# Mutating a minibinder against Streptomyces OsmC

The target was the osmotically inducible protein OsmC from Streptomyces.

Target sequence: MARGTGERERSMSTGERTLYTTTAVSLRDPDRVRVGEEGHRELFVVGPDASETLFDEPAWNPEQMYAAAVASCLHQALALVASEVGVDTHGSRVKAVVSLEHTGPLRYSFSTTVSVDLPGVEPRRRDEVIAEALRSCPMGQGMEVKATP

Starting binder sequence: SDNTMTITLTANFDMESEDDYRELHEKMASAMLSVFAQFEADGKPINSYETFAEAMKGVLEAFMKIFEEFNKRKQ

All structures here were modeled, and every effect on binding is a prediction, not a measurement.

## 1. Leu60 to Ala

Leu60 to Ala yielded a binder predicted to grip the target far less firmly than the parent sequence, here the starting design, and was dropped. In the binder's second helix, Leu60 had rested against the target's Tyr66, Ala69, Val70, Cys73 and Pro138. The mutant could not be placed reliably, but a methyl group probably left this largely nonpolar pocket underfilled.

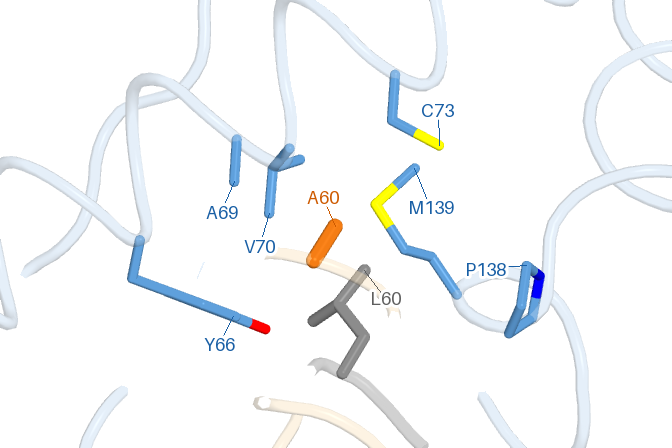
Leu60 to Ala near target Tyr66, Val70, Cys73 and Pro138, with the old side chain gray, the new one orange and target residues blue. Only one of the repeated predictions is pictured each time, with dashes for its possible hydrogen bonds; the description keeps to bonds found in a majority of the models.

## 2. Leu60 to Arg

In predicted binding, the Leu60 to Arg design was severely impaired, and it was discarded. Again no trustworthy binding arrangement emerged. Arginine had ample length but brought a charge into the same pocket, suggesting that the site needed hydrophobic character as well as bulk.

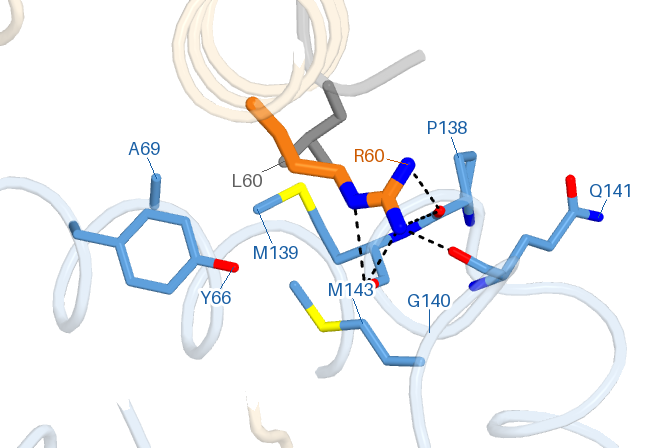
Leu60 to Arg near target Tyr66, Ala69, Pro138 and Met139.

## 3. Tyr49 to Phe

For Tyr49 to Phe, the computation gave tighter binding, and this design became the parent sequence. In the second helix, Tyr49 had hydrogen-bonded to the target's Ser26 and Ser72 backbone while lying against Asp31, Arg32, Val33 and Gln76. Phenylalanine gave up those bonds, kept Asp31 and Gln76, and reached the target's Arg28, His75 and Ala79. Without a hydroxyl to satisfy, the ring may have been freer to settle.

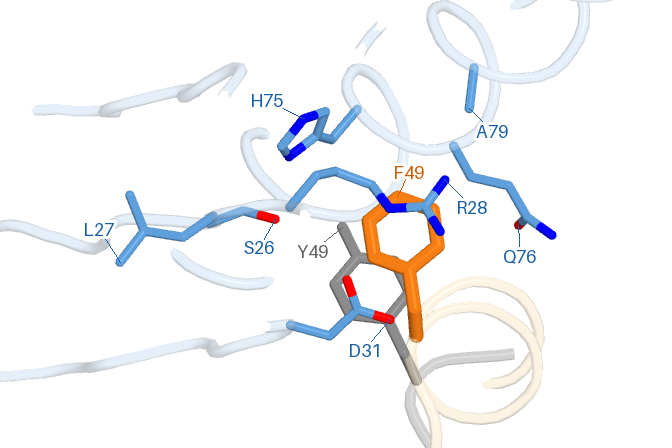
Tyr49 to Phe near target Ser26, Arg28, Asp31, His75 and Gln76.

## 4. Phe13 to Met

Introducing Phe13 to Met left the predicted grip essentially unchanged, and the parent sequence stood. On the binder's strand, methionine lost the ring's contacts with the target's Tyr108 and Phe110 but preserved the backbone hydrogen bonding to Tyr108. That pairing seemed to matter more here than aromatic contact.

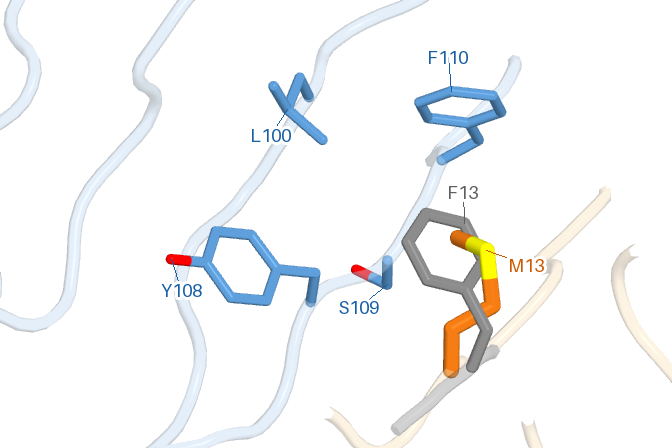
Phe13 to Met near target Leu100, Tyr108 and Phe110.

## 5. Ile7 to Gln and Met56 to Phe

Logged against the parent sequence, Ile7 to Gln with Met56 to Phe came out far worse in predicted binding and was dropped. On the strand, Ile7 had paired with the target's Val114 backbone and touched Leu134. In the second helix, Met56 had lain against target Ala69 and Ser72. No dependable model of the complex resulted. A polar amide beside leucine or a rigid ring crowding the target's helix could each have been responsible.

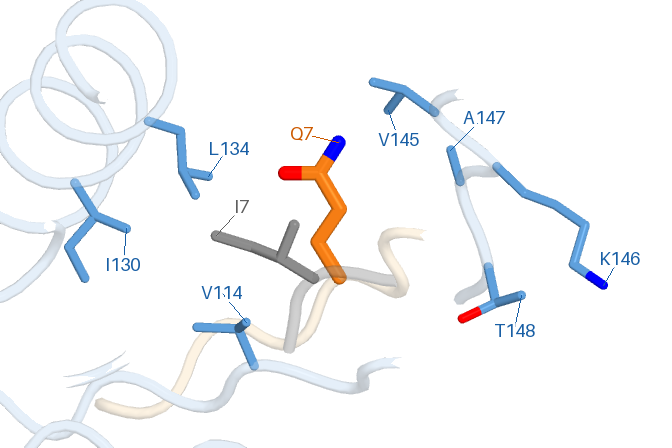
Ile7 to Gln near target Val114, Ile130 and Leu134.

## 6. Ile46 to Val

With Ile46 to Val in place, predicted affinity climbed, and this design became the parent sequence. Both side chains touched the target's Phe55 from the loop between the binder's helices. Elsewhere, binder Phe13 gained contact with target Leu100, but the contacts offered no clear reason why removing one carbon helped.

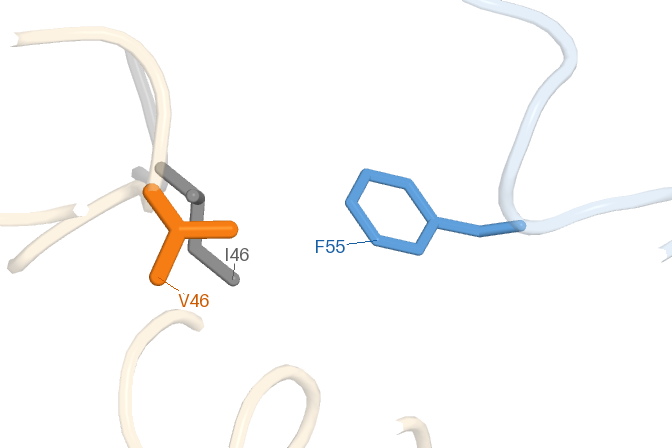
Ile46 to Val beside target Phe55.

## 7. Lys57 to Thr

Lys57 to Thr produced a binder expected to hold the target about as firmly as the parent sequence, which was retained. From the second helix, threonine met the target's Cys73 and Pro138 just as lysine had. Neither the long chain nor its positive charge appeared necessary.

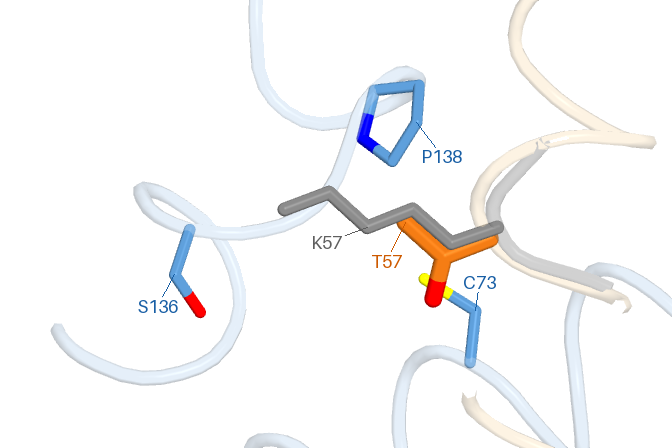
Lys57 to Thr near target Cys73, Ser136 and Pro138.

## 8. Phe49 to Tyr and Phe52 to Asn

The design combining Phe49 to Tyr and Phe52 to Asn was heavily impaired in modeled binding and was rejected. Tyr49 only grazed the target's His75 and Gln76. One turn along the helix, Phe52 had covered target Val33, Val45, Val46 and Ser72, whereas asparagine found no lasting contact. Losing that hydrophobic cover was a plausible cause, but the design also undid an earlier gain at position 49, so the costs could not be separated.

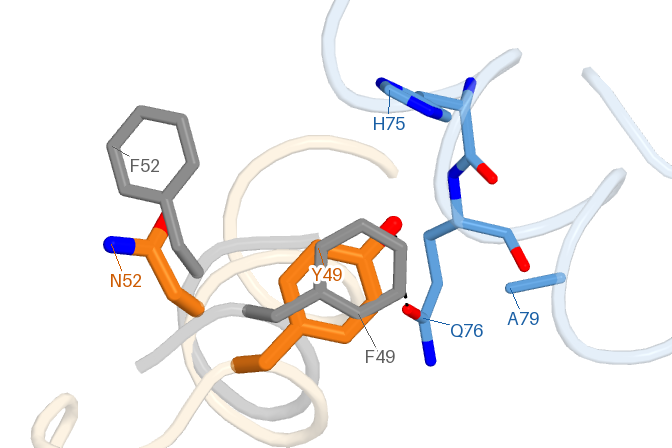
Phe49 to Tyr and Phe52 to Asn near target His75, Gln76 and Ala79, with the old binder overlaid on the new pose.

## 9. Leu33 to Pro and Glu61 to Thr

Leu33 to Pro together with Glu61 to Thr gave weaker computed binding, and neither was kept. In the first helix, proline lost leucine's contact with the target's Phe55. In the second, threonine only brushed target Pro138, where glutamate had rested. Proline lacks the backbone hydrogen that a helix relies on, making it the likelier cause, though it was not tested alone.

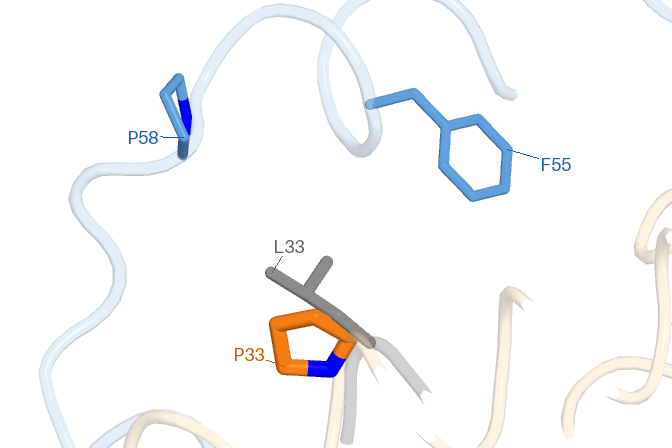
Leu33 to Pro near target Phe55 and Pro58.

## 10. Leu9 to Ser and Glu61 to Leu

Grafting Leu9 to Ser and Glu61 to Leu onto the parent sequence made little difference to its predicted grip, so neither was adopted. On the strand, serine kept the backbone pairing with the target's Thr112 and the contact with Met143, but lost Met139 and Val145. Leu61 met target Pro138 as glutamate had. Either both mutations were tolerated or their effects canceled.

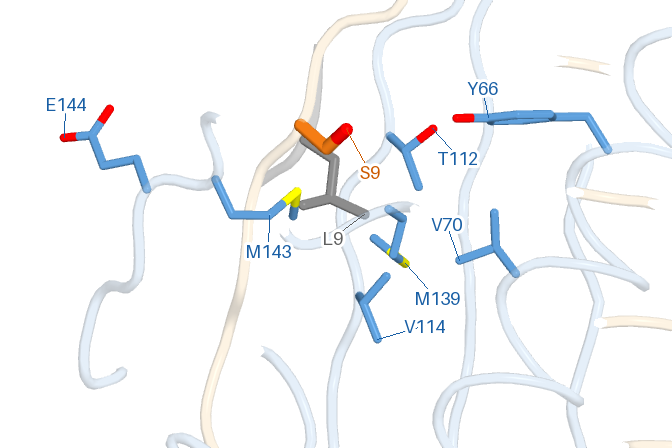
Leu9 to Ser near target Thr112, Met139 and Met143.

## 11. Tyr21 to His

Tyr21 to His scored far worse than the parent sequence in predicted binding and was discarded. From the first helix, tyrosine had leaned on the target's Pro62 and Leu100 and hydrogen-bonded to Glu63. Histidine managed only a faint contact with Leu100. Its smaller, more polar ring probably covered this surface poorly.

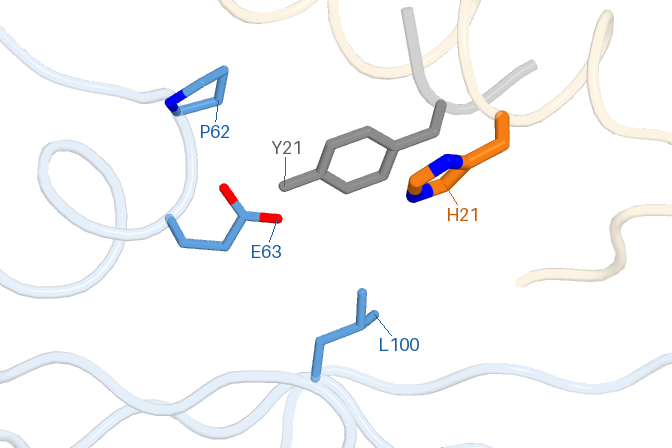
Tyr21 to His near target Pro62, Glu63 and Leu100.

## 12. His25 to Val and Phe49 to Gln

When His25 to Val and Phe49 to Gln were made, expected affinity fell sharply, and both were dropped. In the first helix, His25 had hydrogen-bonded to the target's Trp60 backbone and touched Asn61 and Pro62; valine retained only Pro62. Gln49 formed no stable contact where the ring had met target Arg28, Asp31, His75 and Gln76. The binder also shifted position, and either loss could have contributed.

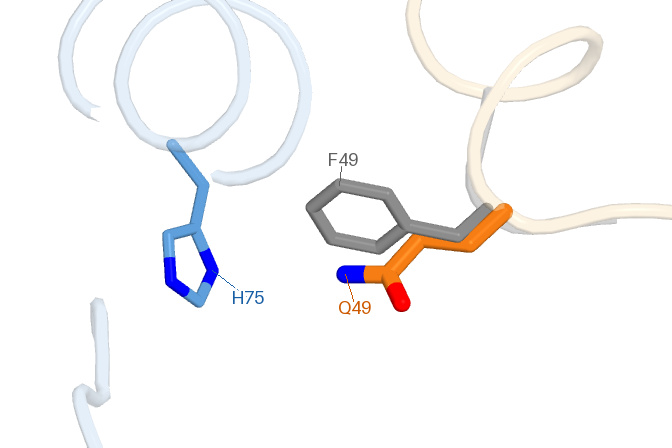
Phe49 to Gln near target His75, with the old binder overlaid on the new pose.

## 13. Lys57 to Arg

Lys57 to Arg yielded a binder whose modeled grip roughly matched that of the parent sequence, which stayed in place. Arginine kept the contacts with the target's Cys73 and Pro138 and added a hydrogen bond to the Ser136 backbone. The bond brought no evident benefit, perhaps because water could satisfy the same groups.

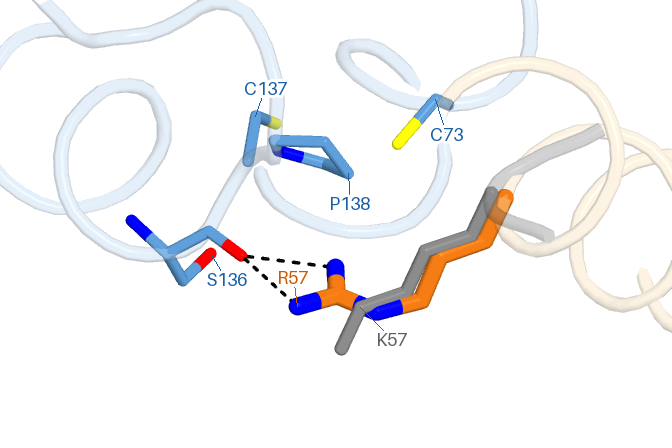
Lys57 to Arg near target Cys73, Ser136 and Pro138.

## 14. Tyr21 to Phe and Glu50 to Ala

The design with Tyr21 to Phe and Glu50 to Ala was about unchanged in predicted binding and was not carried forward. Phe21 lost the hydrogen bond to target Glu63 and the contact with Pro62, but held Leu100 and gained Tyr108. Binder His25 bonded to Glu63 instead. In the second helix, Ala50 only skimmed target Gln76, which Glu50 had engaged through a backbone hydrogen bond. Beside the histidine result, this suggested that a large hydrophobic ring mattered more at position 21 than the hydroxyl.

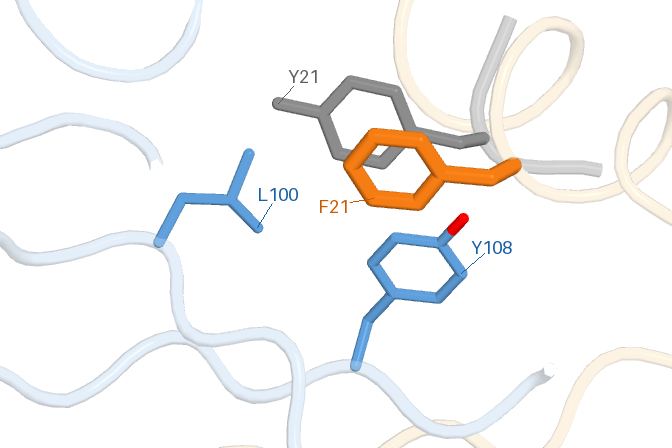
Tyr21 to Phe near target Leu100 and Tyr108, with the old binder overlaid on the new pose.

## 15. His25 to Gly

The computed result for His25 to Gly was much weaker binding, and it was rejected. The mutant could not be positioned on the target with any certainty. Glycine removed the side chain that had engaged target Trp60, Asn61 and Pro62, and its flexibility may also have loosened the first helix.

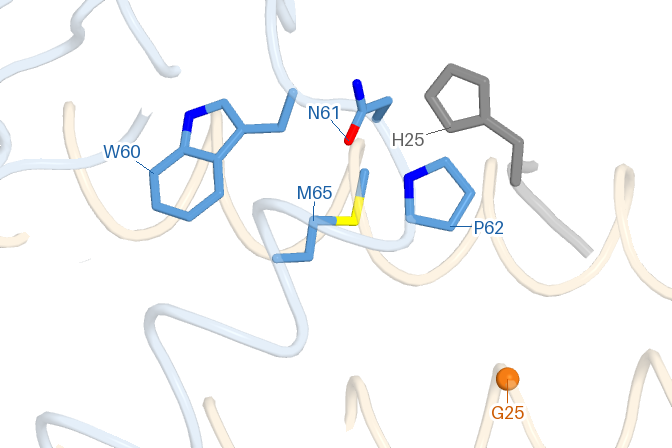
His25 to Gly near target Trp60, Asn61 and Pro62, with the mutant overlaid on the earlier design's pose.

## 16. Asp14 to Glu and Glu16 to Gln

Adding Asp14 to Glu and Glu16 to Gln left the expected grip much as it was, and the parent sequence remained. At the strand's end, Glu14 preserved aspartate's salt bridge to the target's Arg107 and also lay against that side chain. In the following loop, Gln16 made lighter contact with target Leu106 than glutamate had. These conservative mutations appeared to disturb little.

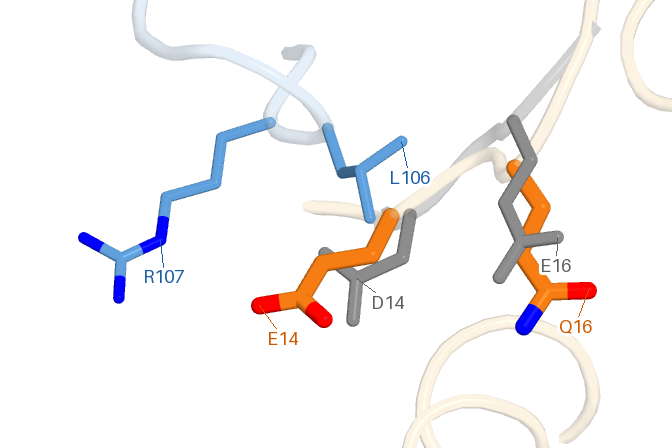
Asp14 to Glu and Glu16 to Gln near target Leu106 and Arg107.

## 17. Phe49 to Met

Set against the parent sequence, Phe49 to Met was worse in predicted binding and was not kept. Methionine still touched the target's Asp31, but traded Arg28, His75 and Gln76 for Arg32, Val33 and Val46. Hydrophobicity alone seemed insufficient, and the flexible chain may have filled the site less well than a flat phenyl ring.

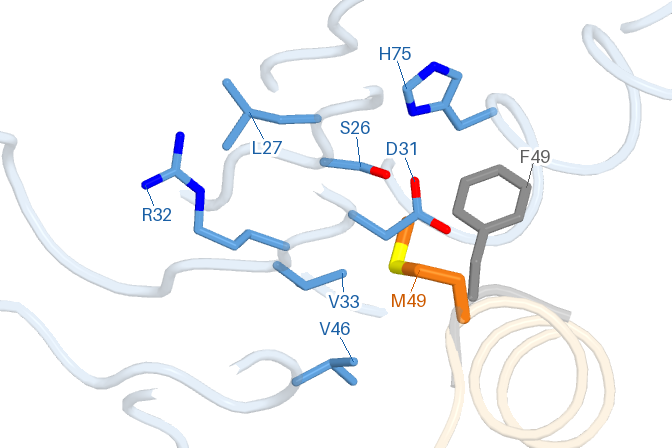
Phe49 to Met near target Asp31, Arg32, Val33, Val46 and His75.

## 18. Asn3 to Tyr and His25 to Leu

With Asn3 to Tyr and His25 to Leu, modeled affinity dropped steeply, and both were discarded. Near the binder's N-terminus, both asparagine and tyrosine made only glancing contacts around target Val116 to Leu118. Leu25, like valine earlier, kept target Pro62 but lost Asn61 and the hydrogen bond to Trp60. The pattern pointed toward His25, although this design did not isolate it.

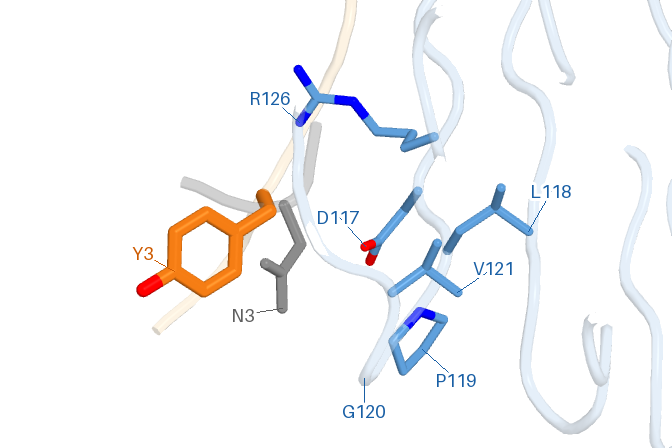
Asn3 to Tyr near target Asp117, Leu118, Pro119 and Arg126.

## 19. Asp14 to Arg and Ala53 to Gln

Asp14 to Arg with Ala53 to Gln yielded a binder predicted to grip more firmly than the parent sequence, and both were carried forward. Arg14 gave up the salt bridge to the target's Arg107 and lay against Leu106 instead. In the second helix, Gln53 touched target Gln76 as alanine had, while nearby Phe49 gained target Leu27 and Arg32 and lost His75. The salt bridge appeared dispensable, but neither mutation could be credited separately.

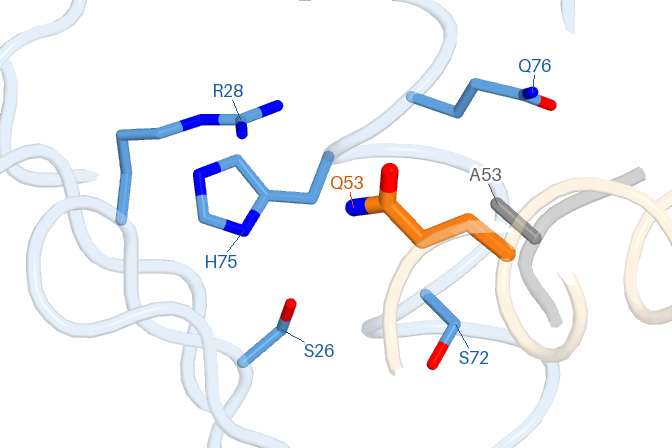
Ala53 to Gln near target Arg28, Ser72, His75 and Gln76.

## What the predictions favored for this target

The best design carried Asp14 to Arg, Ile46 to Val, Tyr49 to Phe and Ala53 to Gln. It was predicted to bind far better than the starting design, with a confidently modeled interface.

Final binder sequence: SDNTMTITLTANFRMESEDDYRELHEKMASAMLSVFAQFEADGKPVNSFETFQEAMKGVLEAFMKIFEEFNKRKQ

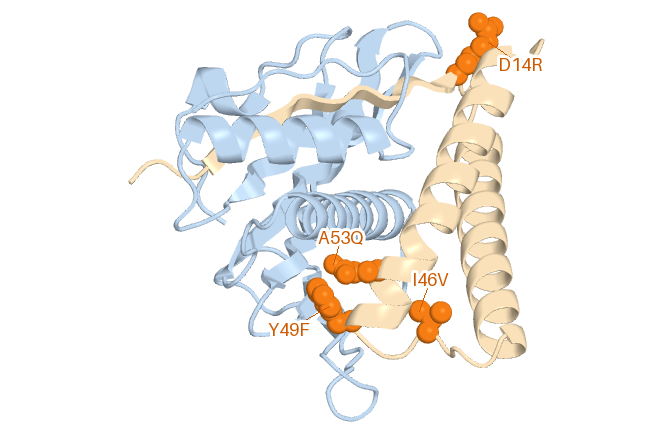
The final complex, with the target pale blue, the binder pale orange and side chains that differ from the start as orange spheres.

In the models, the binder's odd-numbered residues from 3 to 15 paired through their backbones with the target's stretch from Leu118 back to Leu106. This pairing survived methionine at binder position 13 and serine at 9.

On the second helix, the predictions favored leucine at 60 for the pocket around target Tyr66, Val70 and Pro138, and phenylalanine over tyrosine or methionine at 49. On the first, they favored a large aromatic ring at 21 near target Leu100, and histidine at 25, able to hydrogen-bond to the target's Trp60 backbone. Valine was preferred to isoleucine at binder position 46, and Arg14 and Gln53 were favored as a pair. Position 57 accepted short or long polar side chains.

The predictions argued most clearly against a tiny or charged residue at binder position 60, histidine at 21 and glycine at 25. More tentatively, since the evidence came from paired mutations, they favored keeping the binder's hydrophobic Ile7, Phe52 and Met56, and avoiding aliphatic side chains at 25, glutamine at 49 and proline within the first helix.